Engineer: The target is an Asp23/Gls24 family envelope stress response protein from Actinomycetota.

Target sequence: MVSLKGRKIERGGIIVVTKKKATFIEEKGVRVEIAESVIAATAIENISDIPGIAGFRDGKIDKVVGRLARGKPTKSVIVTPKEKELVDVDLYLVVQPRVSIPKISNSVKKLIKENIQTLTKVNVDNTIIHVSGIDISKS

Starting binder: PSIEEVVAKIIKKFGMKNLSNEIYYDENGKPVLPKFKEGEKVDPEIVKKALKYMRKKKIKGVQHFQDENGNVIKVEV

Analyst: Every structure and outcome here is a computed prediction, not a laboratory measurement.

Engineer: With the starting binder as the baseline, does F14→Y + K74→E + E76→D retain, exceed or fall short of its binding?

Analyst: It is predicted to fall far short, with no reliable placement on the target. Binder F14 rests against target V38 and A41, where an added hydroxyl may fit poorly. K74→E also puts an acid beside target E33. Either could contribute.

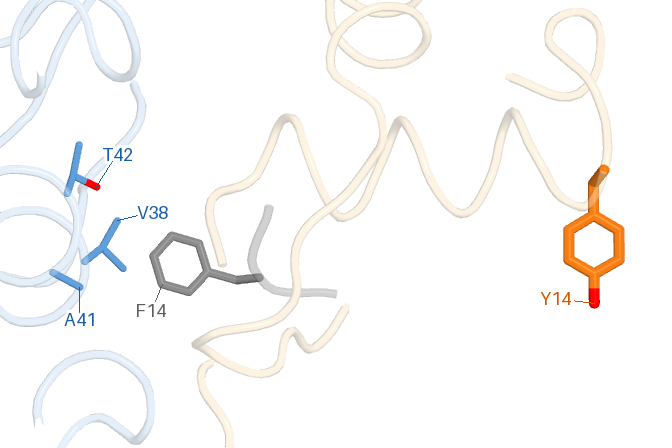
F14→Y overlaid on the baseline pose near target V38, A41 and T42, with the old side chain gray, the new one orange and target residues blue. The close-ups each come from a single predicted structure, whose polar contacts are dashed; the description keeps to bonds found in a majority of the models.

Engineer: Does R55→D + N71→S + K74→W gain or lose affinity?

Analyst: It loses a great deal of predicted affinity, and the pose is uncertain. Aspartate would relieve the like-charge pairing of binder R55 with target K28, but could forfeit its packing there and against target V30. Serine may not reach target S37 as N71 does, and tryptophan adds bulk beside target E33.

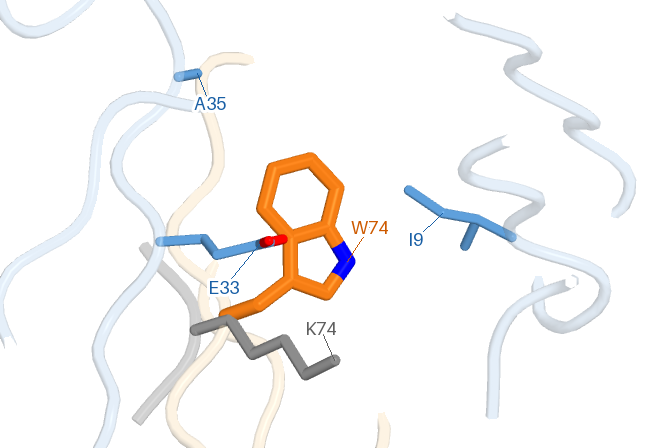
K74→W near target I9, E33 and A35.

Engineer: Rate K9→Y + K13→G + I73→L for affinity.

Analyst: Strongly negative in the prediction, with no dependable pose. Glycine cannot make binder K13's salt bridge to target E45 and tends to destabilize helices. Leucine also reshapes the side chain meeting target I34, while K9 has little contact to lose.

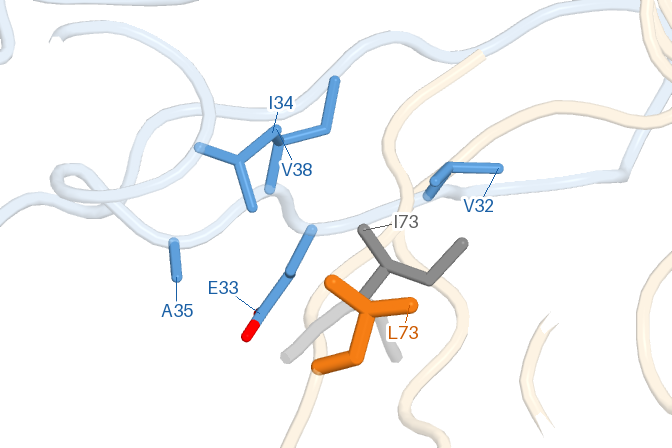
I73→L overlaid on the baseline pose near target V32, I34 and V38.

Engineer: What does I3→L + F14→H + N69→Y do to binding?

Analyst: It severely impairs modelled binding, leaving no trustworthy complex. Binder I3 nestles among target I25, E26, E27, V30 and V32, so its shape may matter. Histidine makes position 14 more polar, and tyrosine replaces an asparagine that hydrogen-bonds to the backbone of target A69.

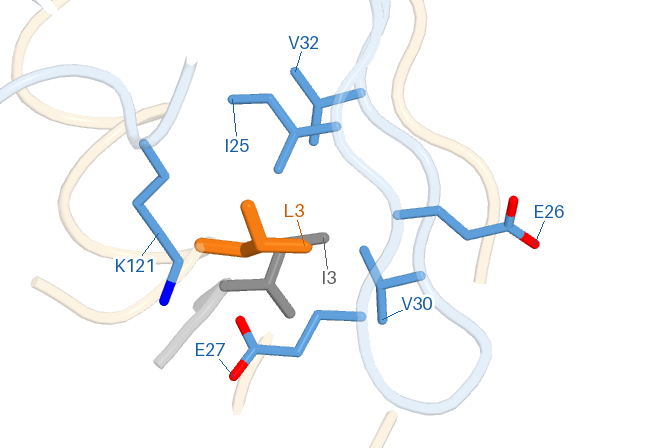
I3→L among target I25, E26, E27, V30 and V32.

Engineer: Evaluate K9→F + N71→Y + K74→H: better binder, worse or equivalent?

Analyst: A much worse binder, as computed. Binder F9 reaches target T42 and L119, and Y71 trades a hydrogen bond to target S37 for one to target G71's backbone. But the pose shifts: binder I10 and K13 leave target L119, and V72 loses its backbone bond to target A35. The aromatics may be displacing useful contacts.

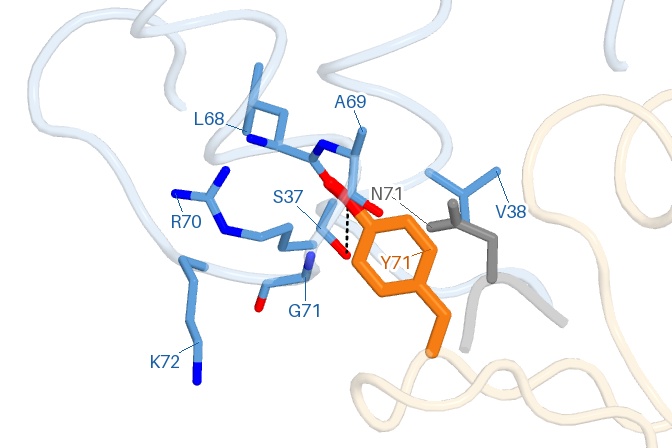
N71→Y near target S37, V38 and G71.

Engineer: Where does I3→L + K13→F + M16→N land relative to the baseline?

Analyst: Far below it in predicted binding, without a credible pose. Phenylalanine cannot pair with target E45 as lysine does, and the closely surrounded binder I3 changes again. Binder M16 only grazes target V38, making it a less obvious suspect.

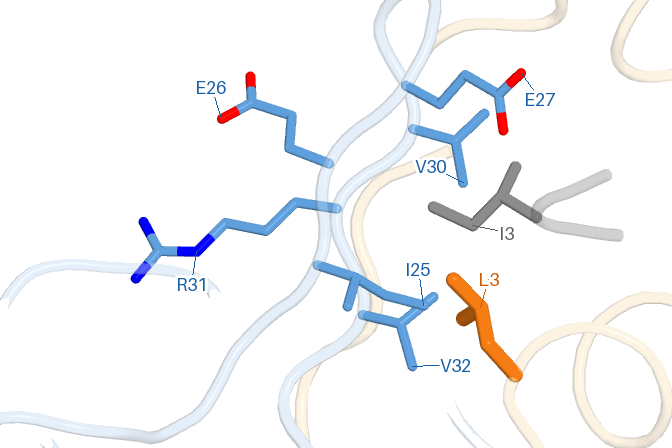
I3→L overlaid on the baseline pose near target I25, V30 and V32.

Engineer: Does N71→Q + V72→A + E76→Q retain, exceed or fall short of baseline binding?

Analyst: It is predicted to exceed it and becomes the baseline. Binder N71 contacts target S37 and V38, whereas the longer glutamine bonds to target A69's backbone and touches target G71. Binder positions 72 and 76 keep their backbone bonds to target A35 and R31. Glutamine's reach may help, but no substitution is tested alone.

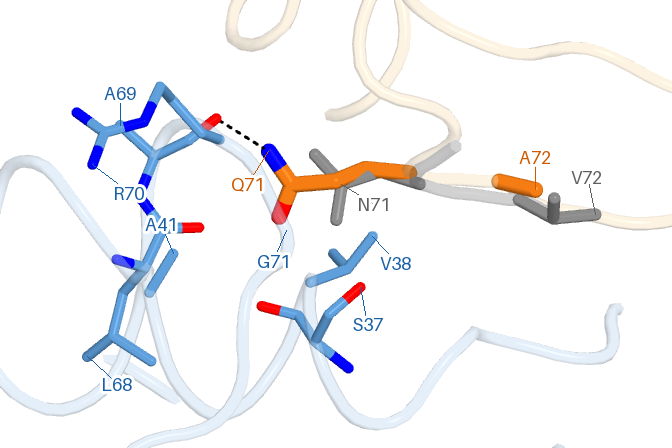
N71→Q + V72→A near target S37, A69 and G71.

Engineer: Does S2→D + K9→Q + Q76→E gain or lose affinity?

Analyst: Predicted affinity drops sharply. The pose moves, none of the new residues holds a steady contact, and binder P1 stops packing against target K121. Position 76 loses its backbone bond to target R31. An acid at binder position 2, originally near target E27, might be repelled.

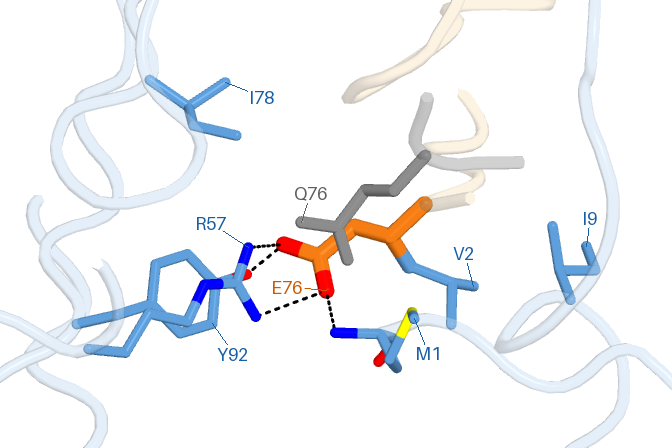
Q76→E, with the old binder overlaid on the new pose, near target M1, V2, I9, R57, I78 and Y92.

Engineer: How do you rate V6→N + I10→K + A72→L for affinity?

Analyst: Most likely strongly negative, and no convincing pose emerges. Binder V6 lies against target I25, T120 and K121, and I10 against target I34 and L119. An amide and a charge probably suit these largely nonpolar contacts badly. Leucine's effect beside target A35 is unresolved.

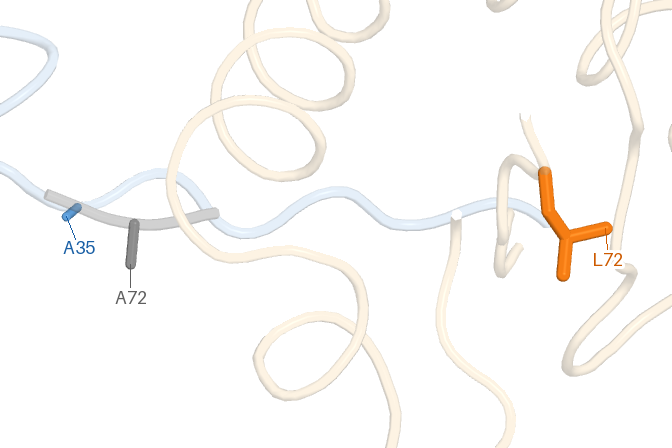
A72→L overlaid on the baseline pose beside target A35.

Engineer: What does V6→A + F14→P + Q76→K do to binding?

Analyst: It greatly weakens predicted binding, and the placement is unreliable. Alanine offers less packing surface, proline removes the ring and may distort the binder's first helix, and lysine brings positive charge near target R31.

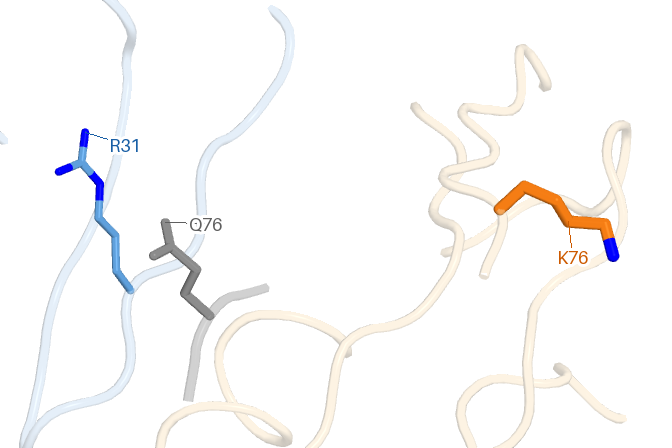
Q76→K overlaid on the baseline pose beside target R31.

Engineer: Is D67→Y + N69→Y + Q76→D better, worse or equivalent?

Analyst: A worse binder, by prediction. Binder Y67 gains hydrogen bonds to target S37 and the L68 backbone, and binder E68 forms a salt bridge with target R70. However, binder positions 69 and 71 lose their bonds to target A69, and I10 leaves target I34. The new contacts apparently fail to compensate.

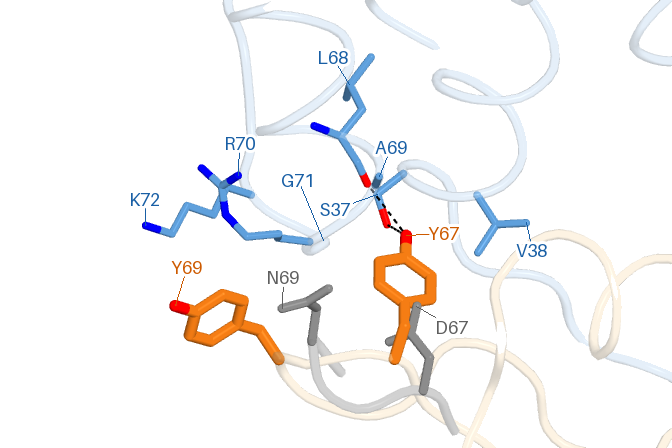
D67→Y + N69→Y near target S37, L68, A69 and R70.

Engineer: Where does K9→Q + N18→P + V77→I land?

Analyst: Above the baseline in predicted binding, so it takes over. Where binder K9 only brushes target T118 and L119, glutamine hydrogen-bonds to their backbone. Binder Q71 also gains a bond to target S37. Binder P18 makes no steady contact, and I77 gives up packing against target V30. Q9 plausibly helps, though it also appears in the losing eighth trial, so context matters.

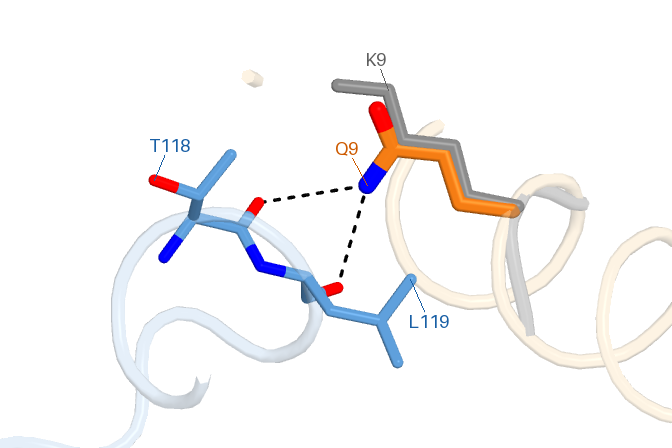
K9→Q beside target T118 and L119.

Engineer: Does Q9→V + K13→V + M16→L retain, exceed or fall short of baseline binding?

Analyst: It falls far short in the model, with no well-defined pose. Valine can supply neither binder Q9's side-chain hydrogen bonds nor K13's salt bridge to target E45, and it is a poor helix former.

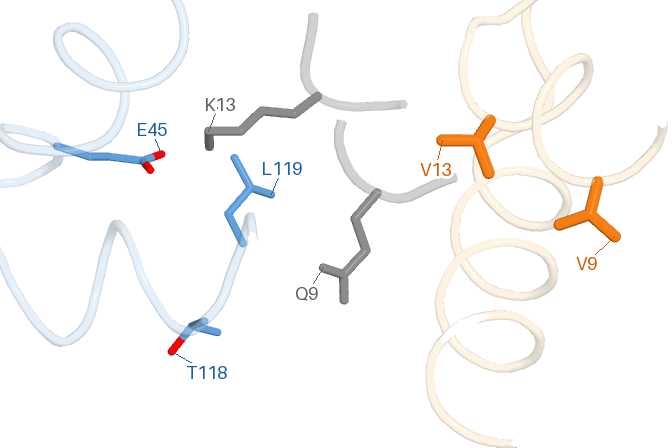
Q9→V + K13→V overlaid on the baseline pose near target E45, T118 and L119.

Engineer: Does Q9→T + I10→F + A72→Y gain or lose affinity?

Analyst: It is expected to lose heavily. Binder T9 holds no steady contact, perhaps being too short. F10 reaches target V38, T42 and T120 but leaves target I34, while Y72 adds a hydrogen bond to target E33. Binder K13 also loses target L119, and N69 its bond to target A69, suggesting a disturbed fit.

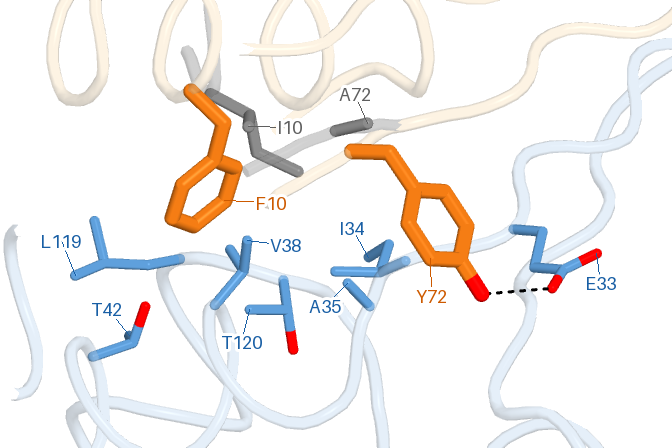
I10→F + A72→Y near target E33, I34, V38 and L119.

Engineer: Rate V6→I + F14→V + Q76→E for affinity.

Analyst: Most likely strongly negative. Binder I6 and E76 keep their partners, but V14 scarcely reaches target V38 and loses target A41. Binder P1 also lets go of target K121, and Q9 of target T118. Losing the large ring is a plausible cause.

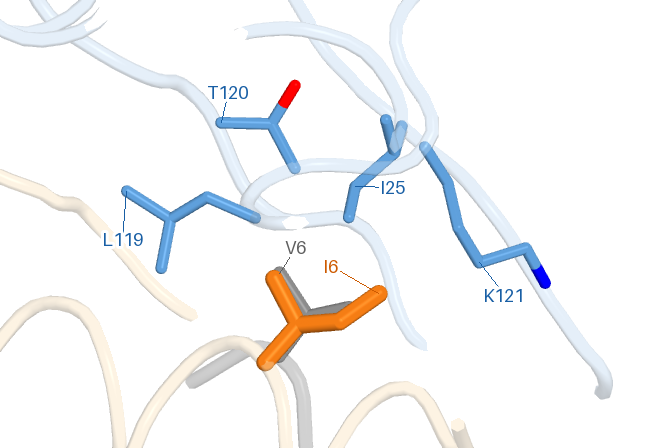
V6→I near target I25, T120 and K121.

Engineer: What does Q9→K + Q66→I + Q76→E do to binding?

Analyst: It impairs predicted binding. Binder K9 touches target L119 but loses glutamine's hydrogen bonds, which may explain the decline. Position 66 has no steady contact either way, and E76 keeps its backbone bond to target R31 while adding some packing.

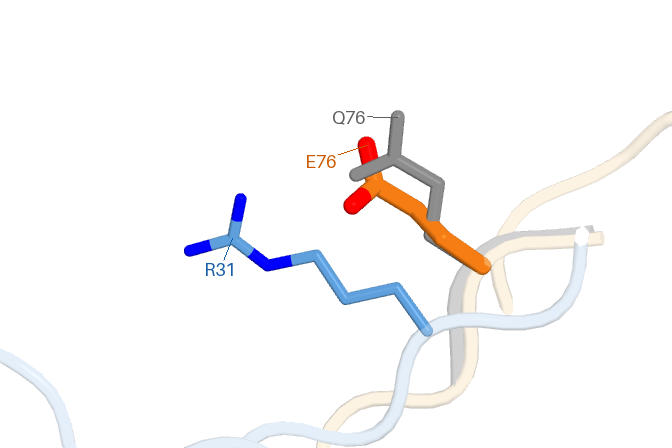
Q76→E beside target R31.

Engineer: Which design is best overall?

Analyst: The one from the twelfth trial, carrying K9→Q + N18→P + N71→Q + V72→A + E76→Q + V77→I. It is predicted to bind far better than the starting binder, with a confidently modelled interface.

Final sequence: PSIEEVVAQIIKKFGMKPLSNEIYYDENGKPVLPKFKEGEKVDPEIVKKALKYMRKKKIKGVQHFQDENGQAIKVQI

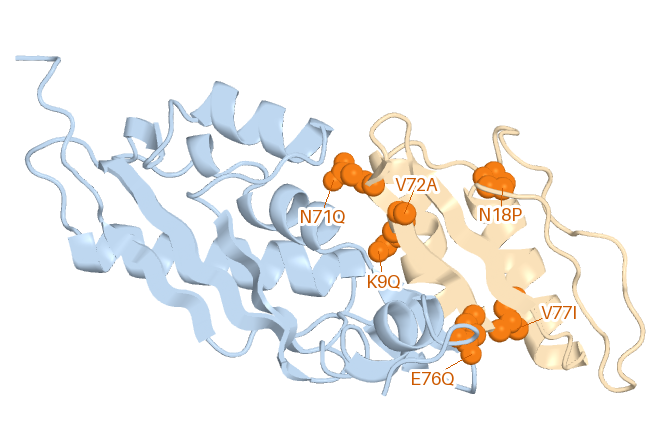
The final complex, with the target pale blue, the binder pale orange and side chains that differ from the start as orange spheres.

Engineer: What does this target want from a binder?

Analyst: The predictions favor a helix with well-fitted nonpolar side chains: binder I3, V6, V7 and I10 against target I25, V30, V32, I34 and L119, and F14's ring against target V38 and A41. Alongside them, binder Q9 bonds to the backbone of target T118 and L119, K13 pairs with target E45, and P1 holds target K121.

They also favor a strand, binder 72 to 76, making backbone bonds to target A35, E33 and R31, with nonpolar I73 and V75 against target I34 and V32. Amides at binder 69 and 71 reach target A69 and S37.

Variants fare worse when they shrink or polarize the helix's nonpolar face, replace K13 or add aromatics around the strand, even where new contacts form. Since substitutions always come in groups, each single-position preference remains an inference.